# Fitting a minibinder to a DUF86 protein

Lysine and arginine make awkward binding partners. Their long stems welcome hydrophobic contact, while their charged tips need water or a polar partner. This site, on a DUF86 domain-containing protein from a Leptospiraceae bacterium, mixed such residues with exposed hydrocarbon and a few acids, so a 93-residue minibinder had to accommodate them all. Every structure and outcome here came from computation, not experiment.

Target sequence: MKGNPSDKLRIEHALGAISEIESFVSGKDYEAYNSDSMLKSACMHQLAIIGDAFANINKKTKEEYSSVDWKGFIGLRIRVVHVYFDIDYRLVWEIIQNELPELKNQLLEIYNSYLV

Starting binder: QKILDYFLRKKKKKYKKSEEDEELEKINKKIVKKIKKALKSNKDFSPEELEKMLKQLFKIYDQQPPNEELYELIDEVLNLLIDKEEEESDENQ

Predicted starting complex, target first:
């Protein structure tokens, strides 16, 4: 079966999580982020939502869009949910700032492939 | 690749050996050996078992200098987790 019909929903959930993170960090620098434990927790929760969505994406979709770092975000989910006191928040901030914009564009490409 | 490198990238940390550090190293070596042995068995691991292995490996990785062998082991377990989650996702559609 070409593509899992549920993959569209999972991409929507991941895009929603990116949008939430963008809203949460809008206008903030690292110091504002790092000093706000509620903000850090909210961002980590949304990153875990992305990883959970990716864990459920069909293998064929992952193979077709192999430039997406599916494995990396799945692994990040495990780390942010279960190893909170060892988290390097500077690195999390860098992922949010440097990697999420590219991921968003990649996911929009997949999402648009469903709008036919 | 990118994301895995981000959270597995070693912070600069001066090696400092203490009695507690040596004991922790011994414990961690036993855990890694146990995980490697389990992976060589033909056991069909659940997602929960693989996640537990990953949590242990992430913790060990953070407690010592960069270790390429350990990075590769984390990558192997993560691949197994992905394969298993994909199997279960297909069953639940």
């Amino acid at each position: 079966m070409k593509g899992n019909p549920s993959d569209k929903l999972r991409i929507e959930h991941a895009l929603g999580a990116i949008s939430e993170i963008e809203s949460f960090v809008s206008g903030k620098d690292y110091e504002a982020y790092n000093s706000d434990s509620m903000l850090k927790s909210a961002c980590m929760h949304q990153l875990a939502i992305i990883g959970d969505a990716f864990a459920n994406i069909n293998k064929k979709t992952k193979e077709e869009y192999s430039s997406v770092d599916w494995k990396g975000f799945i692994g990040l989910r495990i780390r942010v949910v279960h190893v909170y006191f060892d988290i390097d928040y500077r690195l999390v901030w860098e992922i949010i700032q440097n990697e999420l914009p590219e991921l968003k564009n990649q996911l929009l490409e997949i999402y648009n492939s469903y709008l036919v | 690749q990118k994301i895995l490198d981000y959270f597995l990238r070693k912070k600069k940390k001066k090696y400092k050996k203490s009695e507690e550090d040596e004991e922790l190293e011994k414990i961690n070596k036993k855990i890694v050996k146990k995980i490697k042995k389990a992976l060589k068995s033909n056991k069909d691991f659940s997602p929960e078992e693989l996640e537990k292995m990953l949590k242990q490996l992430f913790k060990i990785y953070d407690q010592q200098p960069p270790n390429e062998e350990l990075y590769e082991l984390i990558d192997e377990v993560l691949n197994l987790l992905i394969d298993k989650e994909e199997e279960e996702s297909d069953e639940n559609q």

In each round, a script applied swaps to the incumbent, the best design so far.

## Helices 3 and 4 against the basic face

Upon Phe58Leu and Asn79Asp in round 1, the complex was predicted to form less readily. The binder's Phe58 had rested against target Ile78 and Arg79, which the smaller leucine only grazed. Asp79 traded a hydrogen bond to target Lys71 for a salt bridge, but that apparently could not offset thinner packing around Ile78.

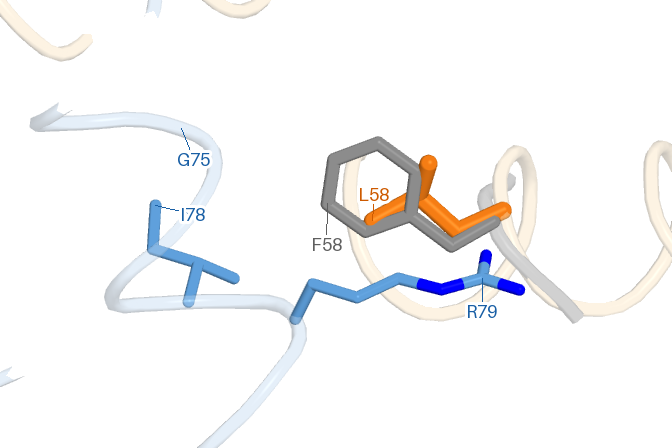
Phe58Leu beside target Gly75, Ile78 and Arg79, with the old side chain gray, the new one orange and target residues blue. In every panel, a dashed line is a polar contact in that particular model; the text follows the consensus of the predictions, so the two can differ.

Round 2's Arg9Ser and Glu86Asp weakened predicted binding. Neither residue at binder position 9 held a steady contact, and the shorter acid at 86 still lay against target Lys59 and paired with Lys62. The cause may have been indirect, as the binder's Lys2 lost its salt bridge to target Glu99 and its Leu81 left target Ile78.

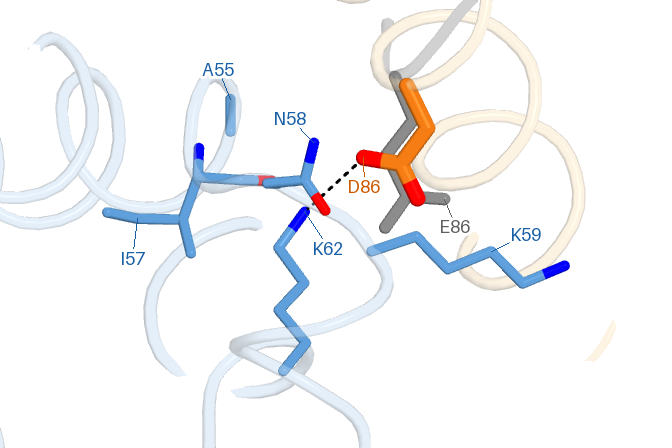
Glu86Asp near target Ala55, Lys59 and Lys62.

## The patch around target Arg79

Round 3 combined Phe7Trp, Lys55Arg and Phe58Met, and the computed verdict was unfavorable. Tryptophan kept the phenylalanine's contacts with target Leu76 and Arg79. Arg55 gave up a hydrogen bond and packing with target His82 for contact with Val83, while Met58 reached Arg79 but not Ile78. The binder's Glu51 also lost its salt bridge to target Arg77, leaving several plausible culprits.

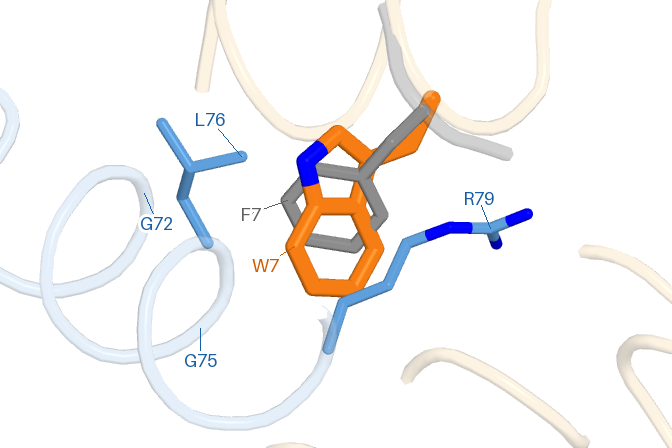
Phe7Trp among target Gly72, Gly75, Leu76 and Arg79.

With Phe7Met, Leu54Tyr and Asp62Ser in round 4, the modelled complex seemed more loosely bound. Met7 added contact with target Gly75, and Tyr54 hydrogen-bonded to that glycine's backbone. Serine, however, could not replace Asp62's salt bridge to target Arg79, and the binder's Glu51 and Phe58 both left target Ile78. The new contacts were perhaps worth less than the old.

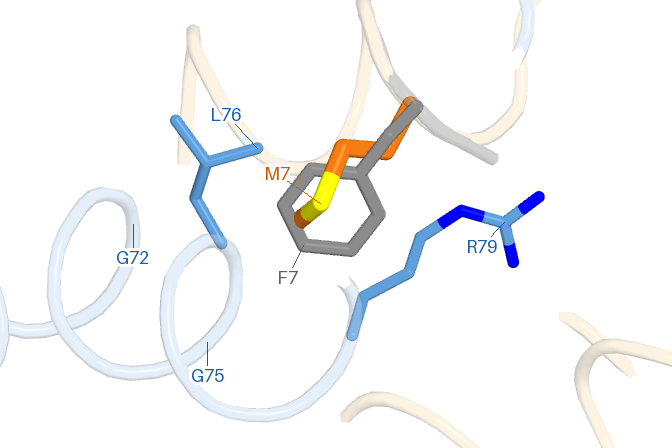
Phe7Met facing target Gly75, Leu76 and Arg79.

## The loop after helix 1 and the charged edges

Arg9Ser and Lys11Gly, in round 5, appeared to hurt predicted binding. The binder's Arg9 had no stable partner, and its Lys11 merely brushed target Asp88. Neither replacement made a lasting contact. Binder Leu81 slipped off target Ile78, but the contacts otherwise explained little.

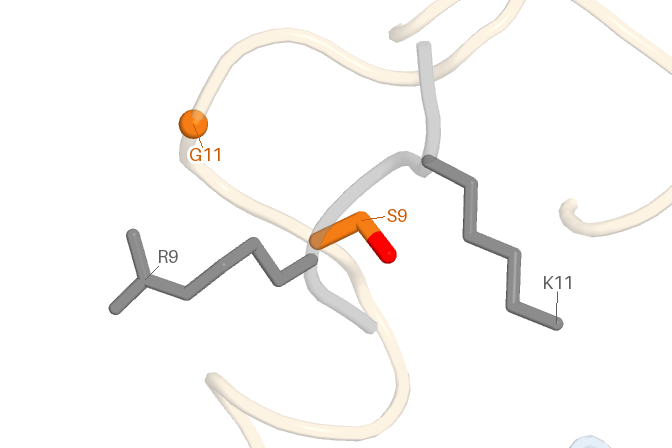
Lys11Gly and Arg9Ser, with the old binder laid onto the new pose and no target residue near enough to draw.

After Asp62Gln and Glu85Gln in round 6, the complex was expected to form less readily. Gln62 escaped a like-charge encounter with target Asp86, hydrogen-bonded to its backbone and lay against target Arg79, but the salt bridge to that arginine was gone. Gln85 stayed on target Ala55 while losing the bridge to Arg77. Removing two acids from a basic surface probably outweighed the relief from repulsion.

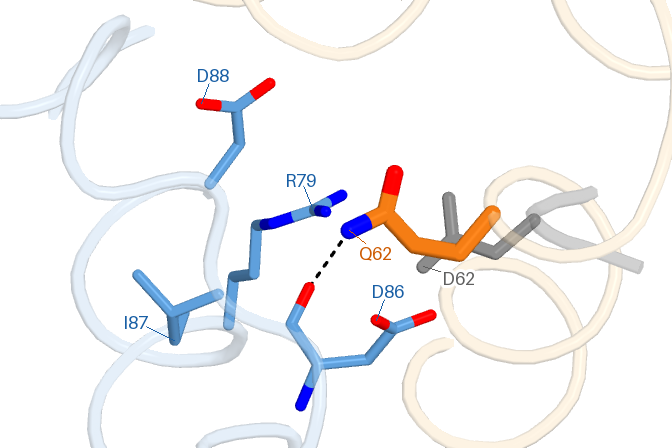
Asp62Gln near target Arg79, Asp86, Ile87 and Asp88.

## Helix 1 and the hydrophobic groove

In round 7, Ile3Phe and Tyr6Phe reduced predicted affinity. The binder's Ile3 had nestled among target Asp69, Gly72, Phe73, Leu76, Ile95 and Glu99, and the flat ring missed Leu76. Lacking a hydroxyl, Phe6 lost the hydrogen bond to target Glu99 and shifted from Ile95 and Glu99 toward Leu91. Either could have loosened helix 1.

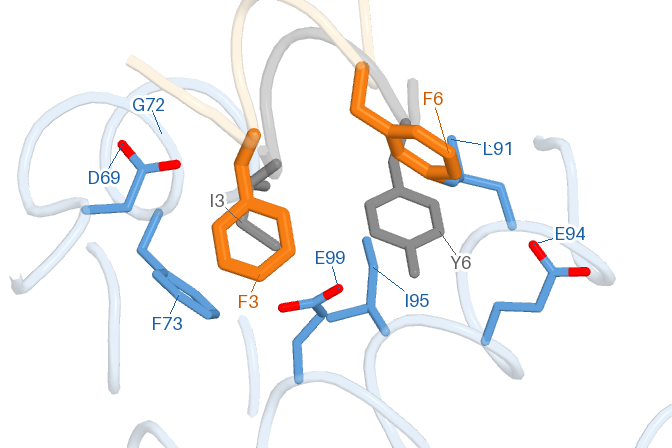
Ile3Phe and Tyr6Phe beside target Phe73, Leu91, Ile95 and Glu99.

The computed verdict on round 8's Ile3Ala and Ile82Phe was detrimental. Ala3 kept the backbone hydrogen bond to target Asp69, but packed only against Phe73. On helix 4, Phe82 added target Lys62 and Trp70 to the isoleucine's partners, Lys71 and Ile74. That wider reach seemingly did not pay for an emptier groove.

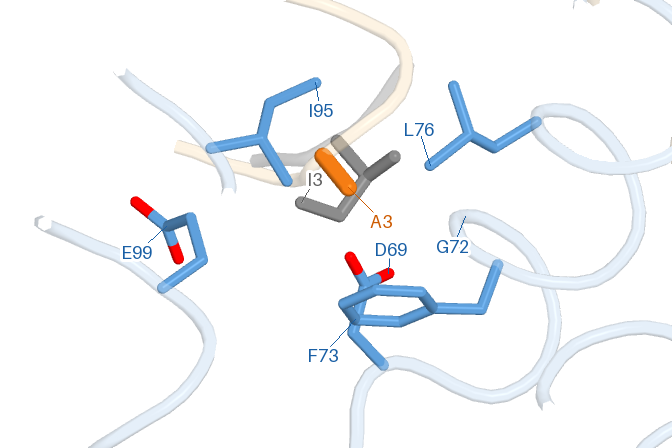
Ile3Ala among target Asp69, Gly72, Phe73, Leu76, Ile95 and Glu99.

## Where helices 1 and 3 meet the target

With Lys11Gly and Lys55Ile in round 9, the modelled complex seemed more tightly bound, and this design became the incumbent. Gly11 had no steady partner. Ile55 gave up the lysine's hydrogen bond to target His82 but still leaned on that residue, while binder Glu85 lost its bridge to target Arg77. A hydrocarbon side chain may suit the histidine ring better than a flexible cation. Lys11Gly had been in round 5's losing pair, which hinted at Ile55 without isolating it.

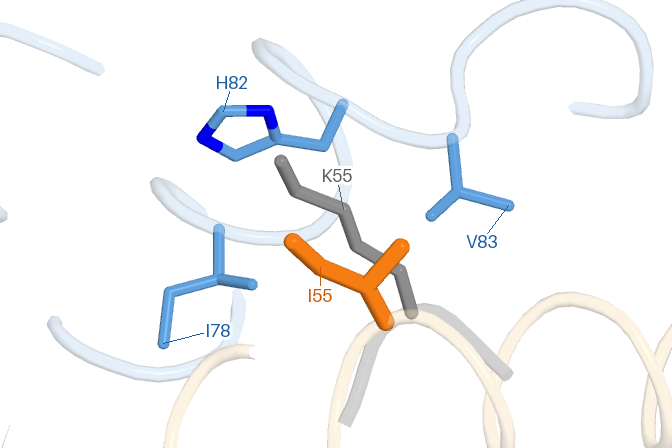
Lys55Ile beside target Ile78, His82 and Val83.

Phe7Asn, Glu51Gly and Asn79Ala, in round 10, appeared to damage predicted binding severely. No reliable bound arrangement emerged, so the new contacts could not be read. The swaps removed a ring lying on target Gly75, Leu76 and Arg79, an acid paired with Arg77, and an amide bonded to Lys71. Stripping three helices of contacts at once was probably too much, and glycine may also have destabilized helix 3.

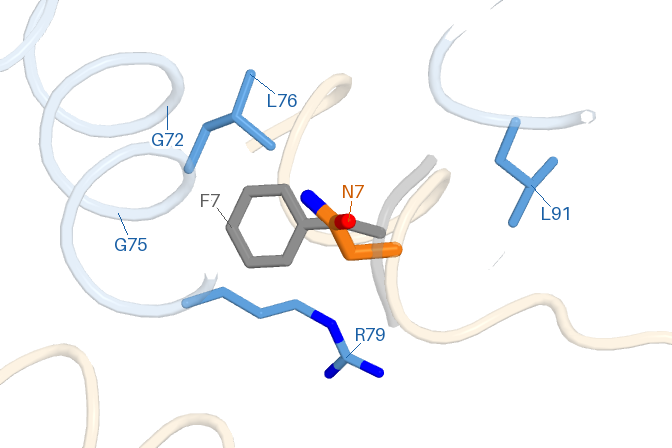
Phe7Asn with target Gly75, Leu76, Arg79 and Leu91.

Upon Phe7Leu and Ile55Val in round 11, the complex was predicted to form about as readily, and the incumbent stayed. Leu7 retained target Gly75, Leu76 and Arg79, while Val55 touched target Val83 as well as His82. Both positions seemed to tolerate a somewhat smaller hydrophobic side chain.

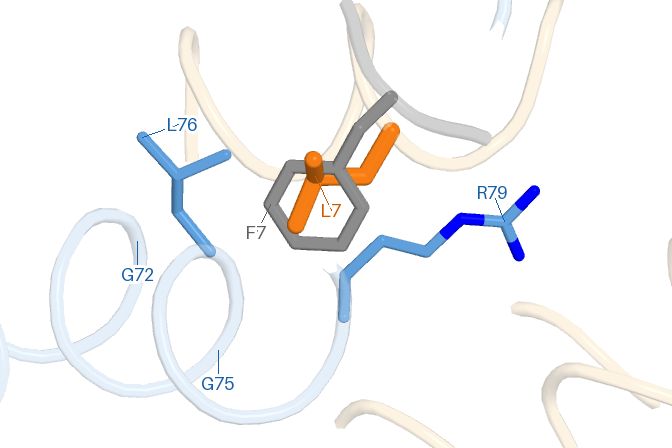
Phe7Leu against target Gly75, Leu76 and Arg79.

## The rim of the interface

Round 12's Tyr6Phe, Glu86Asp and Asp90Ala weakened predicted binding. Phe6 again forfeited the hydrogen bond to target Glu99, settling on Leu91 and Ile95. The binder's Asp86 preserved the contacts with target Lys59 and Lys62, and Ala90 lost only glancing ones with Asn58 and Lys59. The missing hydroxyl was the most visible suspect.

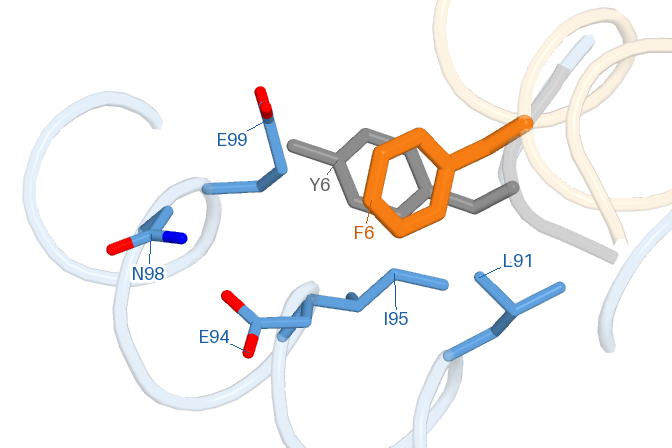
Tyr6Phe near target Leu91, Glu94, Ile95 and Glu99.

Round 13 paired Leu54Phe with Ser89Glu, and the computed verdict was strongly detrimental. Phe54 kept target Ile78 and added Gly75, but binder Phe58 lost target Ile78 and Val83. Ser89 had skimmed target Asn56 and Asn58, whereas glutamate found no steady partner. As with tyrosine in round 4, a ring at 54 may have crowded Phe58 out, though the contacts did not fully account for so large a drop.

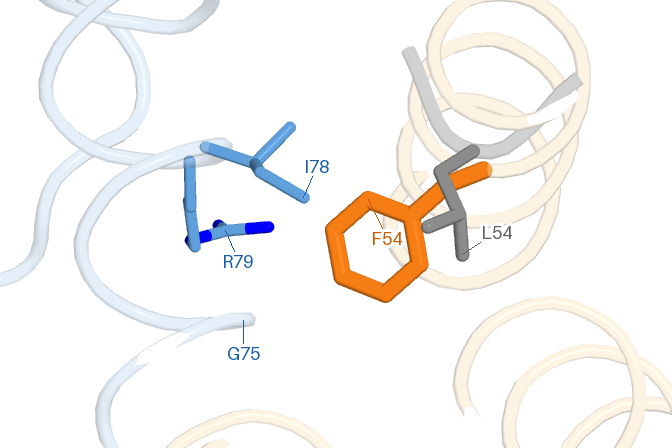
Leu54Phe beside target Gly75, Ile78 and Arg79.

With Ile3Leu, Tyr6Val and Gln93Leu in round 14, the modelled complex seemed looser. Leu3 stayed in the groove but no longer packed against target Asp69 or Glu99. Val6 kept only target Ile95, losing Glu94 and the hydrogen bond to Glu99. Leu93, like the glutamine, hardly met the target, so helix 1's diminished grip was the likelier cause.

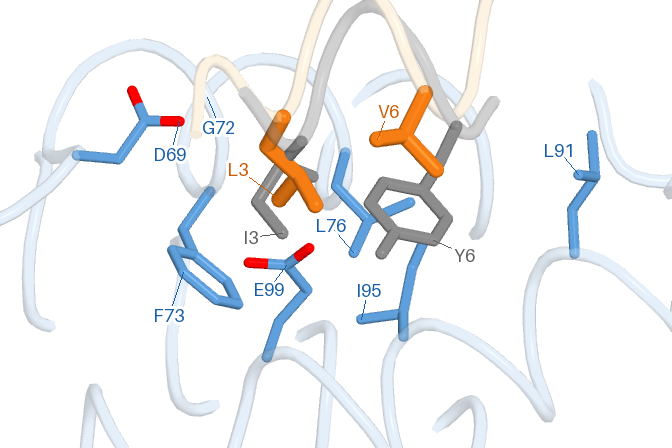
Ile3Leu and Tyr6Val among target Phe73, Leu76, Ile95 and Glu99.

## The far end of helix 4

Glu85Gln and Glu86Asp, in round 15, appeared to help predicted binding, and both were carried forward. The binder's Glu85, already parted from target Arg77, had only grazed Ala55, whereas Gln85 settled against it. Asp86 kept target Lys59 and the salt bridge to Lys62. Each swap had appeared in losing combinations, but unlike in round 6, neutralizing position 85 now cost no salt bridge, which may have mattered.

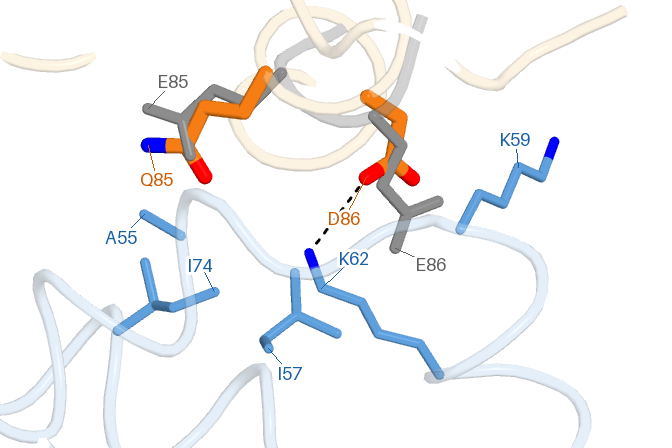
Glu86Asp and Glu85Gln near target Ala55, Lys59, Lys62 and Ile74.

After Asn42Asp, Ile82Val and Ser89Val in round 16, the complex was predicted to form more readily, and all three were kept. Binder position 42 had no steady target contact either way. Val82 held target Lys71 but let go of Ile74. Val89 nestled against target Asn56 and Asn58, where serine had lacked a stable hold. That added packing was a plausible source of the gain, though no variant tested it alone.

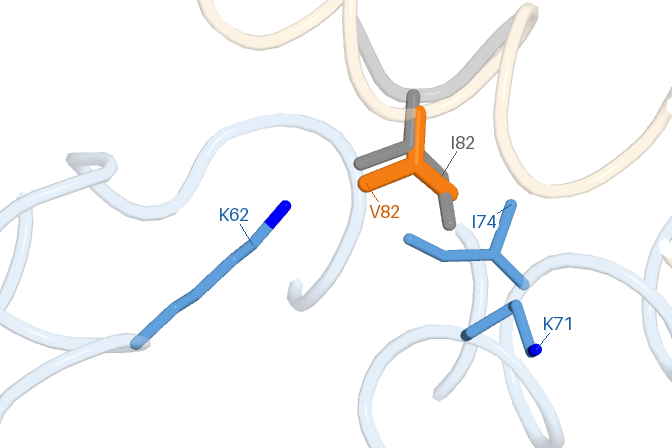
Ile82Val beside target Lys62, Lys71 and Ile74.

## What this target wants

Round 16's design was the overall best, with a confidently modelled interface and far better predicted binding than the start. It carried Lys11Gly, Asn42Asp, Lys55Ile, Ile82Val, Glu85Gln, Glu86Asp and Ser89Val.

Final binder: QKILDYFLRKGKKKYKKSEEDEELEKINKKIVKKIKKALKSDKDFSPEELEKMLIQLFKIYDQQPPNEELYELIDEVLNLLVDKQDEEVDENQ

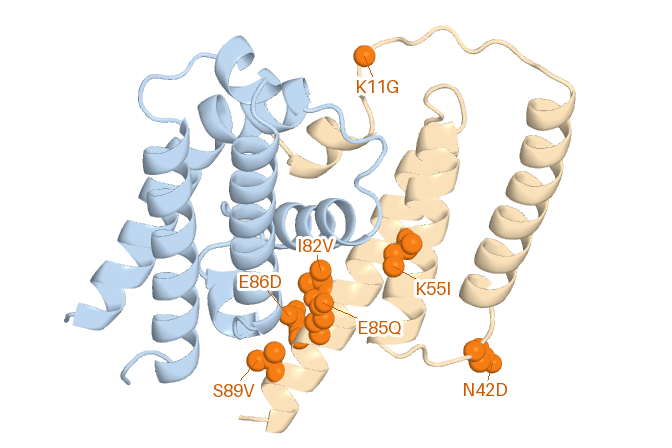
The final complex, with the target pale blue, the binder pale orange and side chains that differ from the start as orange spheres.

Because swaps always came in groups, single-position preferences remained inferences. On helix 1, the predictions favored Ile3 in the groove by target Phe73, Leu76 and Ile95, Tyr6 with its hydroxyl on target Glu99, and phenylalanine or leucine at 7 over target Leu76.

On helix 3, they favored Leu54, Phe58 covering target Ile78, and isoleucine or valine at 55 against target His82, flanked by acids at 51 and 62 for target Arg77 and Arg79. On helix 4, the favored design met target Lys71 with Asp75, Leu78, Asn79 and Val82, placed Gln85 on target Ala55, offered an acid at 86 to target Lys62, and set Val89 against target Asn56 and Asn58.

The predictions argued against rings at binder position 54, smaller or more flexible replacements for Phe58, glutamate at 89, and giving up Ile3, the Tyr6 hydroxyl or the acids paired with the target's arginines.